Notebook: variants of an antibody Fv against a bacterial DNA repair protein

The target is a bacterial methylated-DNA–[protein]-cysteine S-methyltransferase, a protein that repairs alkylated DNA by moving the alkyl group onto one of its own cysteines. The binder is an antibody Fv with a heavy and a light chain, each numbered sequentially from its first residue. Structures and binding outcomes alike are computed, not measured; every outcome below is a prediction that rests on a modelled interface.

Target sequence: MDFAKIVLEHVSKIPCGKVLTYKELASATGRPRAYRAVGNALHHNPRPLEVPCHRVIKSDGRVGGYIYGSKKKIGLLRQEGIKIEHGRIRNFTK
Starting design, heavy then light chain: VH: QVQLVQSGSEVKKPGASVTVSCKASGYNVDLSNIHWVRQAPGQGLEWIGWINILIDQTNYGQKFEDRVSMTRETSISTAYMELRSLRSDDTAVYYCLTVVPRGGYRFAYWGQGTLVTVSS VL: DIQMTQSPSTLSASVGDRVTITCRASQTIFSHLAWYQQKPGKAPNILIYKASNLANGVPARFSGGGSGTEFTLTISGLQPDDFATYYCQQYFWKSDTFGQGTKVEIK

In silico complex, binder last:
Amino acid sequence: MDFAKIVLEHVSKIPCGKVLTYKELASATGRPRAYRAVGNALHHNPRPLEVPCHRVIKSDGRVGGYIYGSKKKIGLLRQEGIKIEHGRIRNFTK
Amino acid sequence: QVQLVQSGSEVKKPGASVTVSCKASGYNVDLSNIHWVRQAPGQGLEWIGWINILIDQTNYGQKFEDRVSMTRETSISTAYMELRSLRSDDTAVYYCLTVVPRGGYRFAYWGQGTLVTVSS
Amino acid sequence: DIQMTQSPSTLSASVGDRVTITCRASQTIFSHLAWYQQKPGKAPNILIYKASNLANGVPARFSGGGSGTEFTLTISGLQPDDFATYYCQQYFWKSDTFGQGTKVEIK
């Protein structure tokens, strides 16, 4: 099974209202230093929204990019109950 | 709110091609993949493939790879499925559908279906 | 493509019965499985996604279970509206496939 499929399988498990960081996702795949390959897999997600790559954020709490733009990503996260100010998850401590 | 409206029924002869259209409305960029599924009379559902309307990527089922083409016209939110070299066993209702997860829920929206009849 | 095998093909039941339909995948699909209900002359409607999540507006008597290669759809307390054909669908990665269907008929 190729790495992109493994990445997106882990993404598919992220519950509504929860997030993972790119770092946490890389670790979950067993390749904790594969940040670029993780980012590439998310960029080429063949099922946006169905596989919730909008729930993957940066380690400092910034929401980051999204295939449909960061405004859309913020909107999706807010619909899920996540509090966001100035592009950053409120009270983020990871 | 999302609505998928398909083109009308078609009657074709063996060897011809058919193109079915699927217009998406609801004005939502979340319509990233349009799937095509068919159902022969009295039979089950058979997946044909999908196209991503926004980035024009396709994925076809093995059975159909040599005969199907999926295209889109983003300015009018319409996907197209062409099936070539028709045979009588291609007689079926052809559906388009999309899947939109929202607020932790998953919605599946189906078109009304298009009957394609292939007869000599 | 991943093959999906449903059983039984036909199921006769009475109102109030508990019925179980099974679906087996030829390889792991993790939990990327949906269940659909279809009535004659109509497009299918989604019941269950991610193997066990009830779709919006679907009655609580429907439940899904399983993961990997073995999945079930259970209807607890069958109602007249539930006599229909049911399909499982895998949606792992890029491709989809459907099971052959299970017709639930009135006994």

In the starting pose, the light chain does much of the gripping. In its first loop, light Phe30 packs against target Met1 and Glu9, and light His32 hydrogen-bonds to target Glu9 and Ser12. In its third loop, light Trp93 covers target Lys5, Leu8 and Pro46, light Lys94 packs against Pro46, and light Asp96 forms a salt bridge with target Arg47. The backbones of light Trp93, Lys94 and Ser95 also hydrogen-bond to Arg47. The heavy chain holds target Glu50 through its third loop: Val99 and Pro101 pack there and Arg106 adds a salt bridge. This design is the first parent.

The first variant carries heavy Val29→Ile and light Lys94→Asp. The pair is predicted to be strongly detrimental to binding the target, relative to the parent. Heavy Val29, in the first loop, has no lasting target contact, while light Lys94 lies on target Pro46. The variant's own placement is too uncertain to read. Aspartate is shorter than lysine and may cover Pro46 less well. The parent stands.

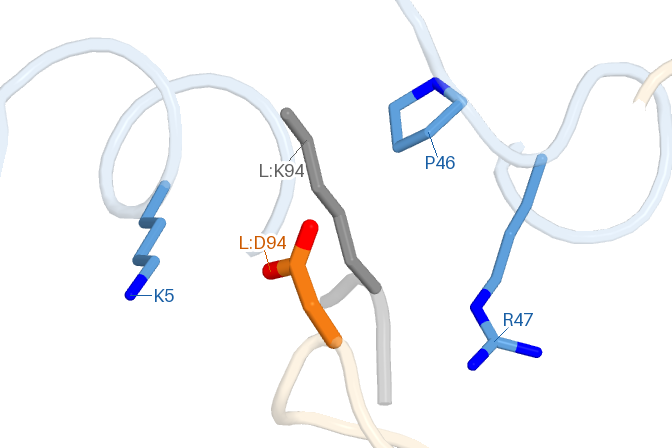
Light Lys94→Asp near target Lys5, Pro46 and Arg47, laid onto the earlier pose; old side chain gray, new one orange, target residues blue. In every panel, a dashed line is a polar contact in that particular model; the text goes by what most predictions agree on, which may be fewer bonds.

Next come light Phe30→Ile and light Asp96→Pro. The predicted verdict is much reduced binding. In the parent, Phe30 packs on target Met1 and Glu9, and Asp96 pairs with target Arg47. No reliable pose shows what replaces them, but proline has no charge with which to keep that salt bridge, a likely part of the loss. The parent is unchanged.

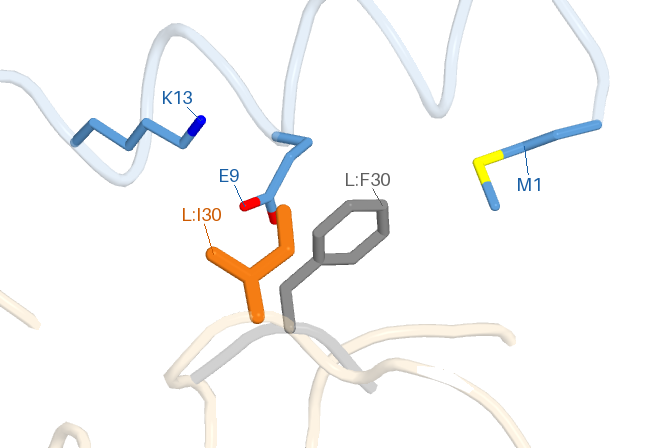
Light Phe30→Ile near target Met1, Glu9 and Lys13, laid onto the earlier pose.

The next variant joins heavy Asp30→Tyr to light Phe92→Ile. Under these substitutions, binding to the target is predicted to be far worse. Both parent residues touch the target only lightly, Asp30 at Leu49 and Phe92 at Glu9. Such slight contacts do not explain so large a drop, and the variant's pose is unclear. The parent stays.

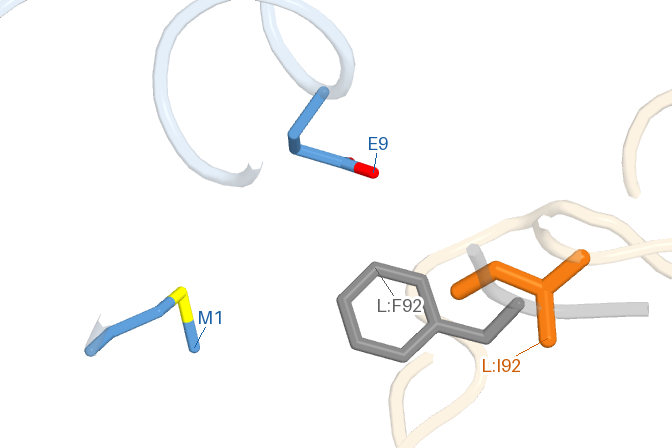
Light Phe92→Ile near target Met1 and Glu9.

Heavy Asn33→Asp and light Phe30→Asn follow. Introducing them is predicted to lower affinity for the target, plainly though not drastically. Asn33 has no steady contact in this parent; Phe30 has its packing on target Met1 and Glu9. Asparagine is smaller, polar and not aromatic, so it probably packs there less well. The share of heavy Asp33 is unknown, and the parent remains.

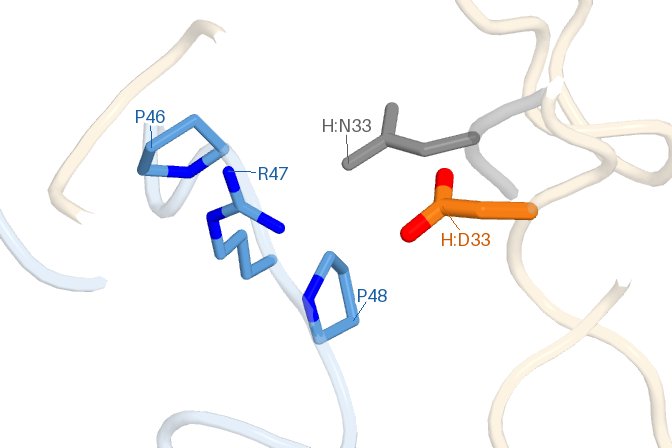
Heavy Asn33→Asp near target Pro46, Arg47 and Pro48.

Two light-chain substitutions are paired here, Phe30→Leu and Ser95→Pro. Together they are predicted to be strongly detrimental relative to the parent. Leucine is greasy but lacks the ring that Phe30 lays on target Met1 and Glu9. Ser95 hydrogen-bonds to target Arg47 through its backbone, and proline's stiff backbone may disturb that. The two effects cannot be separated, and the parent holds.

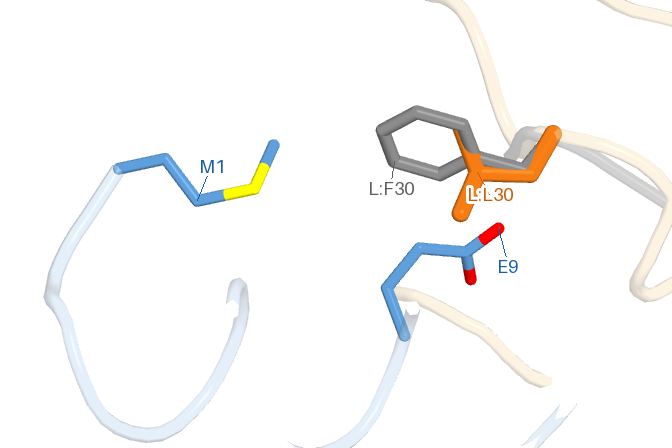
Light Phe30→Leu near target Met1 and Glu9, laid onto the earlier pose.

Heavy Ser32→Lys and heavy Leu54→Tyr, in the first and second loops, are tried together. The predicted verdict is much reduced binding. Neither parent residue has a steady target contact, so the contacts do not explain the loss; the bulk of both new side chains may be hard to fit. The parent stays in place.

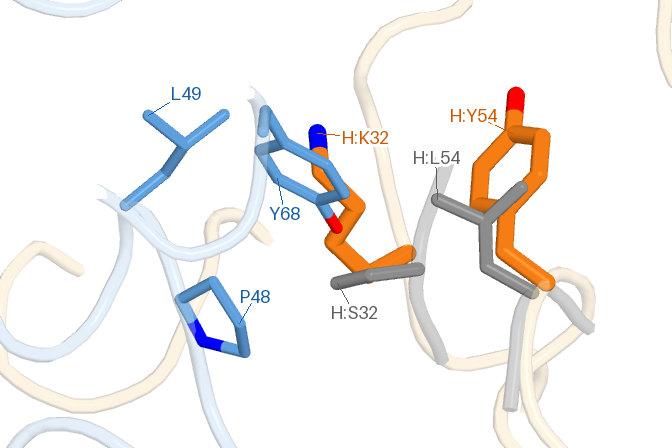
Heavy Ser32→Lys and Leu54→Tyr near target Pro48, Leu49 and Tyr68, laid onto the earlier pose.

This variant has heavy His35→Gln, heavy Pro101→His and light His32→Thr. Under the trio, binding to the target is predicted to be worse, by a plain margin. Pro101 packs on target Glu50, His35 only grazes Arg47 and Glu50, and light His32 hydrogen-bonds to Glu9 and Ser12. Threonine is shorter than histidine and may not reach those partners. No single substitution can be blamed, and the parent is kept.

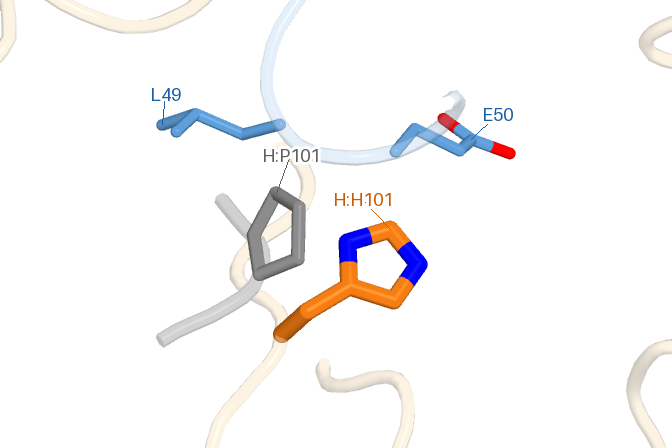
Heavy Pro101→His near target Leu49 and Glu50.

Light Tyr91→Asp and light Trp93→Gln change the third light loop. Introducing them is predicted to lower affinity for the target sharply. Tyr91 makes slight contact with target Arg47, whereas Trp93 spreads over Lys5, Leu8 and Pro46. Glutamine has no aromatic surface to offer there, which probably hurts. The parent carries on.

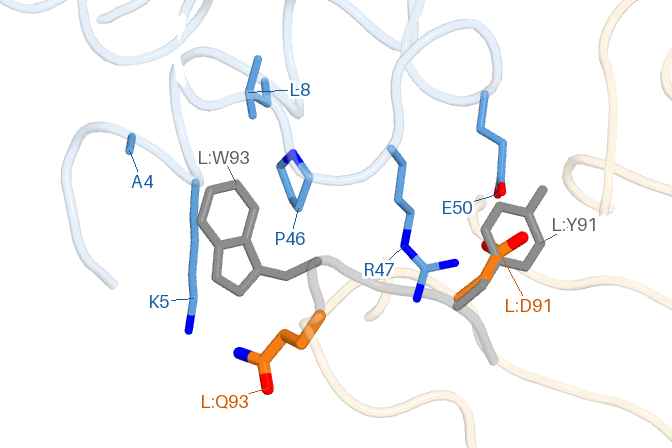
Light Trp93→Gln and Tyr91→Asp near target Lys5, Leu8, Pro46 and Arg47, laid onto the earlier pose.

Heavy Ile55→Leu, heavy Tyr105→Gln and light Ser95→Thr come as a set. They are predicted to be strongly beneficial for binding the target, relative to the parent. Heavy Leu55, in the second loop, now packs on target Ile67 and Tyr68, where Ile55 had no steady contact. Thr95 keeps the backbone hydrogen bond to Arg47, and position 105 stays clear of the target. Nearby, heavy Tyr27 gains a hydrogen bond to Gln79 and heavy Leu31 packs on Leu49, while light Lys94 loses its backbone bond to Arg47. The added greasy contact may help, but the gain belongs to the set. All three substitutions carry forward in the new parent.

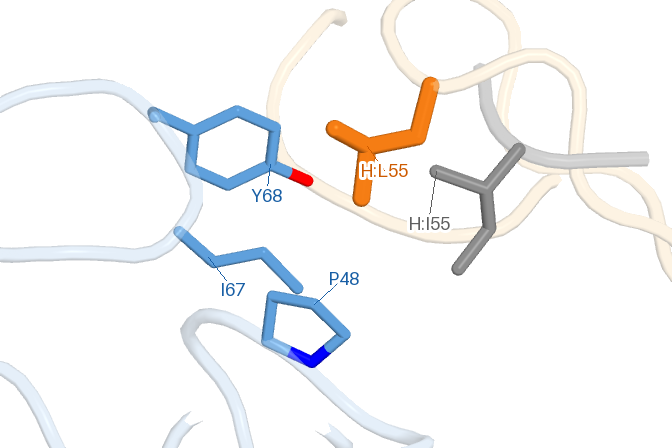
Heavy Ile55→Leu near target Pro48, Ile67 and Tyr68.

On this parent, heavy Ser32→Lys returns with heavy Val99→Leu and light Tyr91→Leu. The predicted verdict is much reduced binding. Ser32 now brushes target Pro48, Leu49 and Tyr68, Val99 packs on Glu50, and Tyr91 hydrogen-bonds to Arg47 through its backbone. Lysine's long, charged chain may sit poorly beside those largely greasy neighbors. The pose is unresolved, so the shares stay open. The parent is retained.

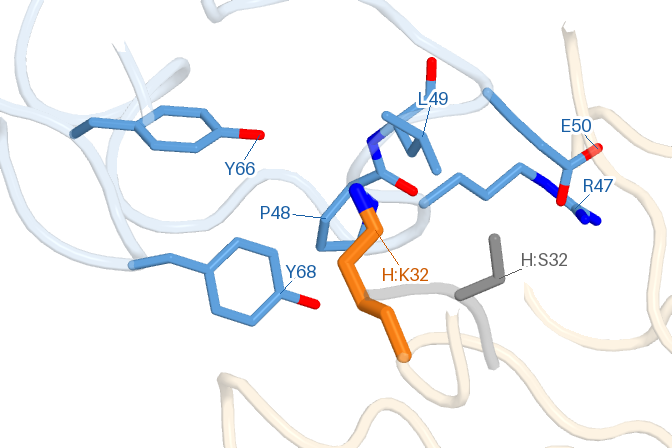
Heavy Ser32→Lys near target Pro48, Leu49 and Tyr68, laid onto the earlier pose.

Heavy Leu31→Asn is paired with heavy Gly103→Arg. Under them, binding to the target is predicted to be plainly worse. Leu31 packs on target Leu49, Tyr68, Lys72 and Leu76. Asn31 packs only on Leu49, though it keeps the backbone bond to Tyr68 and gains a hydrogen bond to Lys72. That bond may not repay the lost greasy packing. Position 103 has no steady contact either way, and the parent stays.

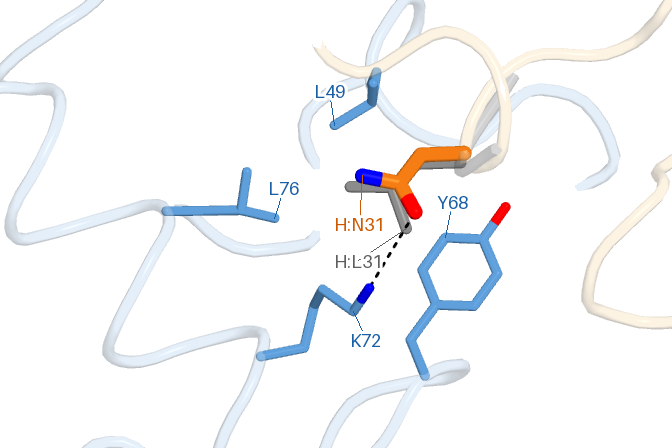
Heavy Leu31→Asn near target Leu49, Tyr68, Lys72 and Leu76.

Three substitutions follow: heavy Leu31→Ala, heavy Leu55→Glu and light Phe30→Met. Introducing them is predicted to lower affinity for the target sharply. Ala31 is so small that it merely grazes Leu49 and Gln79. Glu55 keeps Tyr68 and gains a salt bridge with target Lys72, but gives up Ile67. Met30 packs on the same Met1 and Glu9 as before. The whole pose shifts, and heavy Tyr27 loses Gln79. The shrunken side chain at 31 is one plausible cause among several. The parent is unmoved.

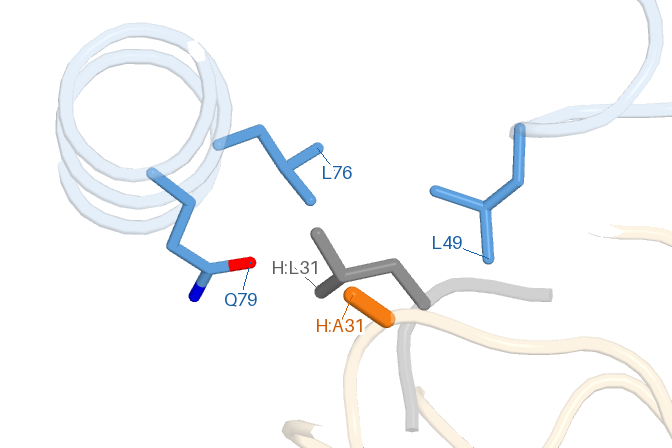
Heavy Leu31→Ala near target Leu49, Leu76 and Gln79, with the old binder laid onto the new pose.

Heavy Leu31→Arg, heavy Asn33→His and light Asp96→Glu are tested next. They are predicted to be strongly detrimental relative to the parent. Asn33 hydrogen-bonds through its side chain to the backbone of target Pro46, and Asp96 holds Arg47. Glutamate keeps the negative charge, so charge does not explain the loss; arginine at 31, charged where leucine packs, may contribute. No trustworthy pose settles it, and the parent stays.

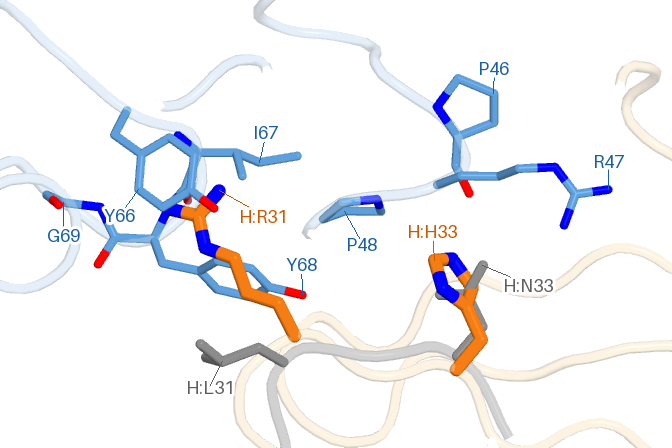
Heavy Leu31→Arg and Asn33→His near target Pro46, Pro48 and Tyr68, laid onto the earlier pose.

Heavy Tyr27→Leu, heavy Leu55→Glu and heavy Arg106→His are combined. The predicted verdict is much reduced binding. Leu27 loses the hydrogen bond to target Gln79, Glu55 keeps Tyr68 but not Ile67, and His106 loses the salt bridge with Glu50. Heavy Asn33 and His35 pick up hydrogen bonds to Glu50, evidently too little to compensate. Swapping polar for greasy, and greasy for charged, probably costs matched contacts. The parent holds.

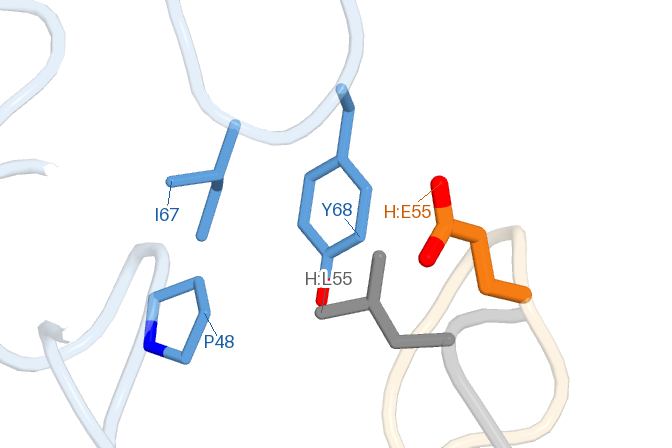
Heavy Leu55→Glu near target Pro48, Ile67 and Tyr68.

Heavy Asn28→Arg goes in with heavy Gly103→Ser. Under them, binding to the target is predicted to be far worse. Arg28 keeps the hydrogen bond to target Gln79 and packs on it too, while Ser103 just grazes Cys16. Yet Tyr27 loses its bond to Gln79, and Leu31 loses both its packing on Leu49 and its backbone bond to Tyr68. The larger arginine may crowd its neighbors in the first loop. The parent remains.

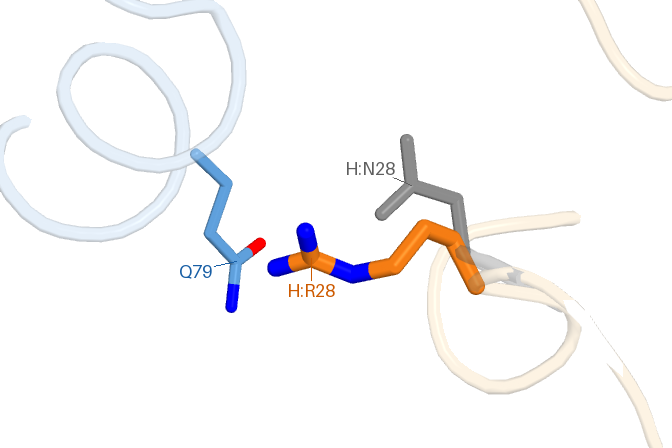
Heavy Asn28→Arg near target Gln79, with the old binder laid onto the new pose.

Now heavy Ser32→Gln, heavy Gly104→Ile and light Trp93→Arg. Introducing them is predicted to lower affinity for the target sharply. Arg93 gains a salt bridge with target Asp2 and keeps its backbone bond to Arg47, but it packs only on Lys5, losing Ala4, Leu8 and Pro46. It also puts positive charge beside Lys5, a likely penalty. Gln32 and Ile104 have no firm contacts, so their part is unclear. The parent is kept.

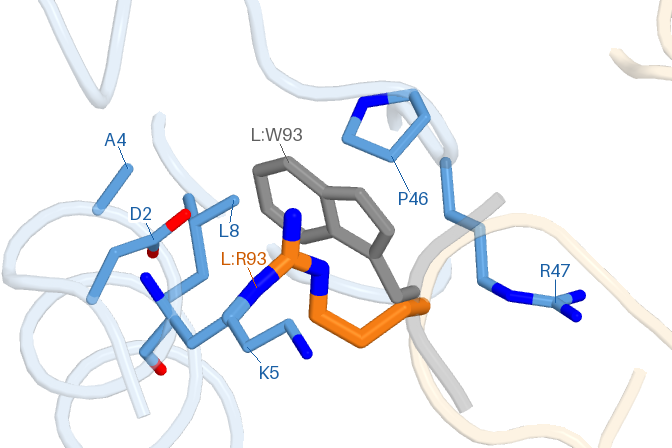
Light Trp93→Arg near target Asp2, Lys5, Leu8 and Pro46.

Heavy Asn52→Ile and heavy Gly104→Val are tried together. They are predicted to be strongly detrimental relative to the parent. Asn52 hydrogen-bonds to target Tyr68; Ile52 cannot do so with its side chain and packs on Pro48 and Leu49 instead. The pose shifts, and Leu31 loses Leu49 and its backbone bond to Tyr68. The lost polar contact may matter, though Val104 also changes. The parent stays.

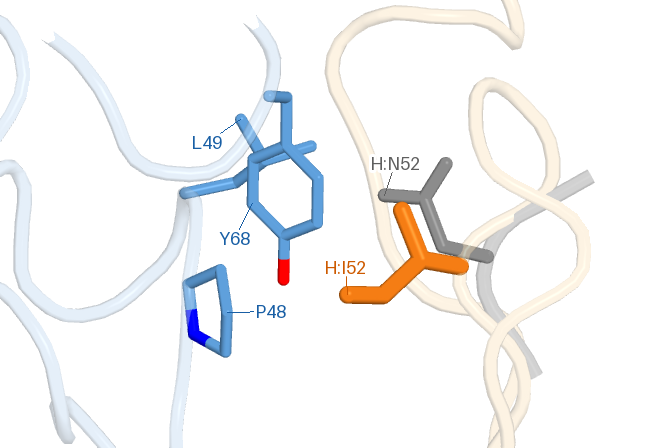
Heavy Asn52→Ile near target Pro48, Leu49 and Tyr68, with the old binder laid onto the new pose.

Heavy Ser32→Thr is joined by light Trp93→Tyr. The predicted verdict is improved binding, by a plain margin. Tyr93 still packs on target Lys5, Leu8 and Pro46 and keeps the backbone bond to Arg47, giving up only Ala4. Thr32 still grazes Leu49 and Tyr68. An aromatic ring evidently remains suitable at 93, but the contacts do not explain why the pair does better. Both substitutions are carried forward.

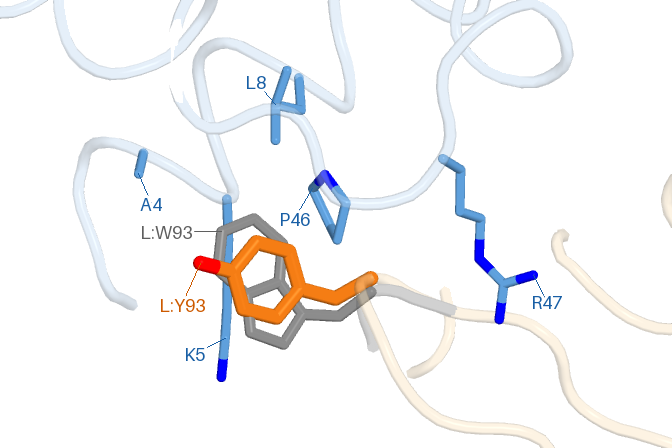
Light Trp93→Tyr near target Ala4, Lys5, Leu8, Pro46 and Arg47.

The overall best design is therefore the start plus heavy Ser32→Thr, Ile55→Leu and Tyr105→Gln, and light Trp93→Tyr and Ser95→Thr. Its predicted binding is far better than the start's.

Final design, heavy then light chain: VH: QVQLVQSGSEVKKPGASVTVSCKASGYNVDLTNIHWVRQAPGQGLEWIGWINILLDQTNYGQKFEDRVSMTRETSISTAYMELRSLRSDDTAVYYCLTVVPRGGQRFAYWGQGTLVTVSS VL: DIQMTQSPSTLSASVGDRVTITCRASQTIFSHLAWYQQKPGKAPNILIYKASNLANGVPARFSGGGSGTEFTLTISGLQPDDFATYYCQQYFYKTDTFGQGTKVEIK

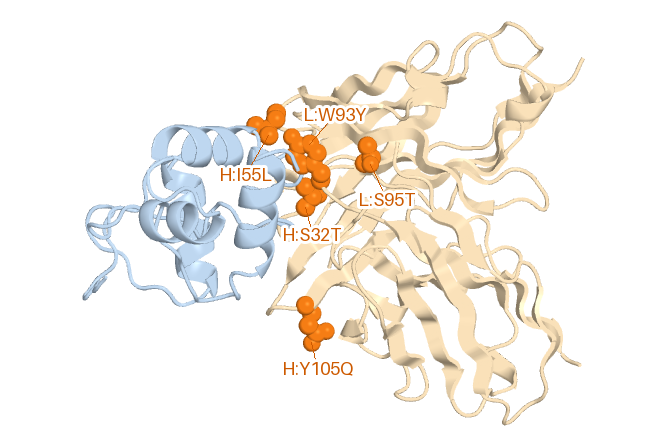
The whole final complex, target pale blue and binder pale orange, with the side chains that differ from the start as orange spheres.

What this target wants, as far as the predictions go, is a mix of greasy cover and a few well-placed charges. On the light chain they favor an aromatic residue at 93, over target Lys5, Leu8 and Pro46, and phenylalanine at 30, against Met1 and Glu9. Aspartate at 96 suits Arg47; proline and even glutamate there appear only in losing variants. Position 95 tolerates serine or threonine, while proline is a risk. On the heavy chain they favor leucine at 31 and 55, against the patch around Leu49, Ile67 and Tyr68, with arginine at 106 for Glu50 and polar Tyr27, Asn33 and Asn52 kept for their hydrogen bonds. Small or polar replacements at 31, glutamate at 55, and lysine or glutamine at 32 are best avoided, as is bulk at heavy 103 and 104. Because substitutions always came in groups, each of these is a leaning, not an isolated effect.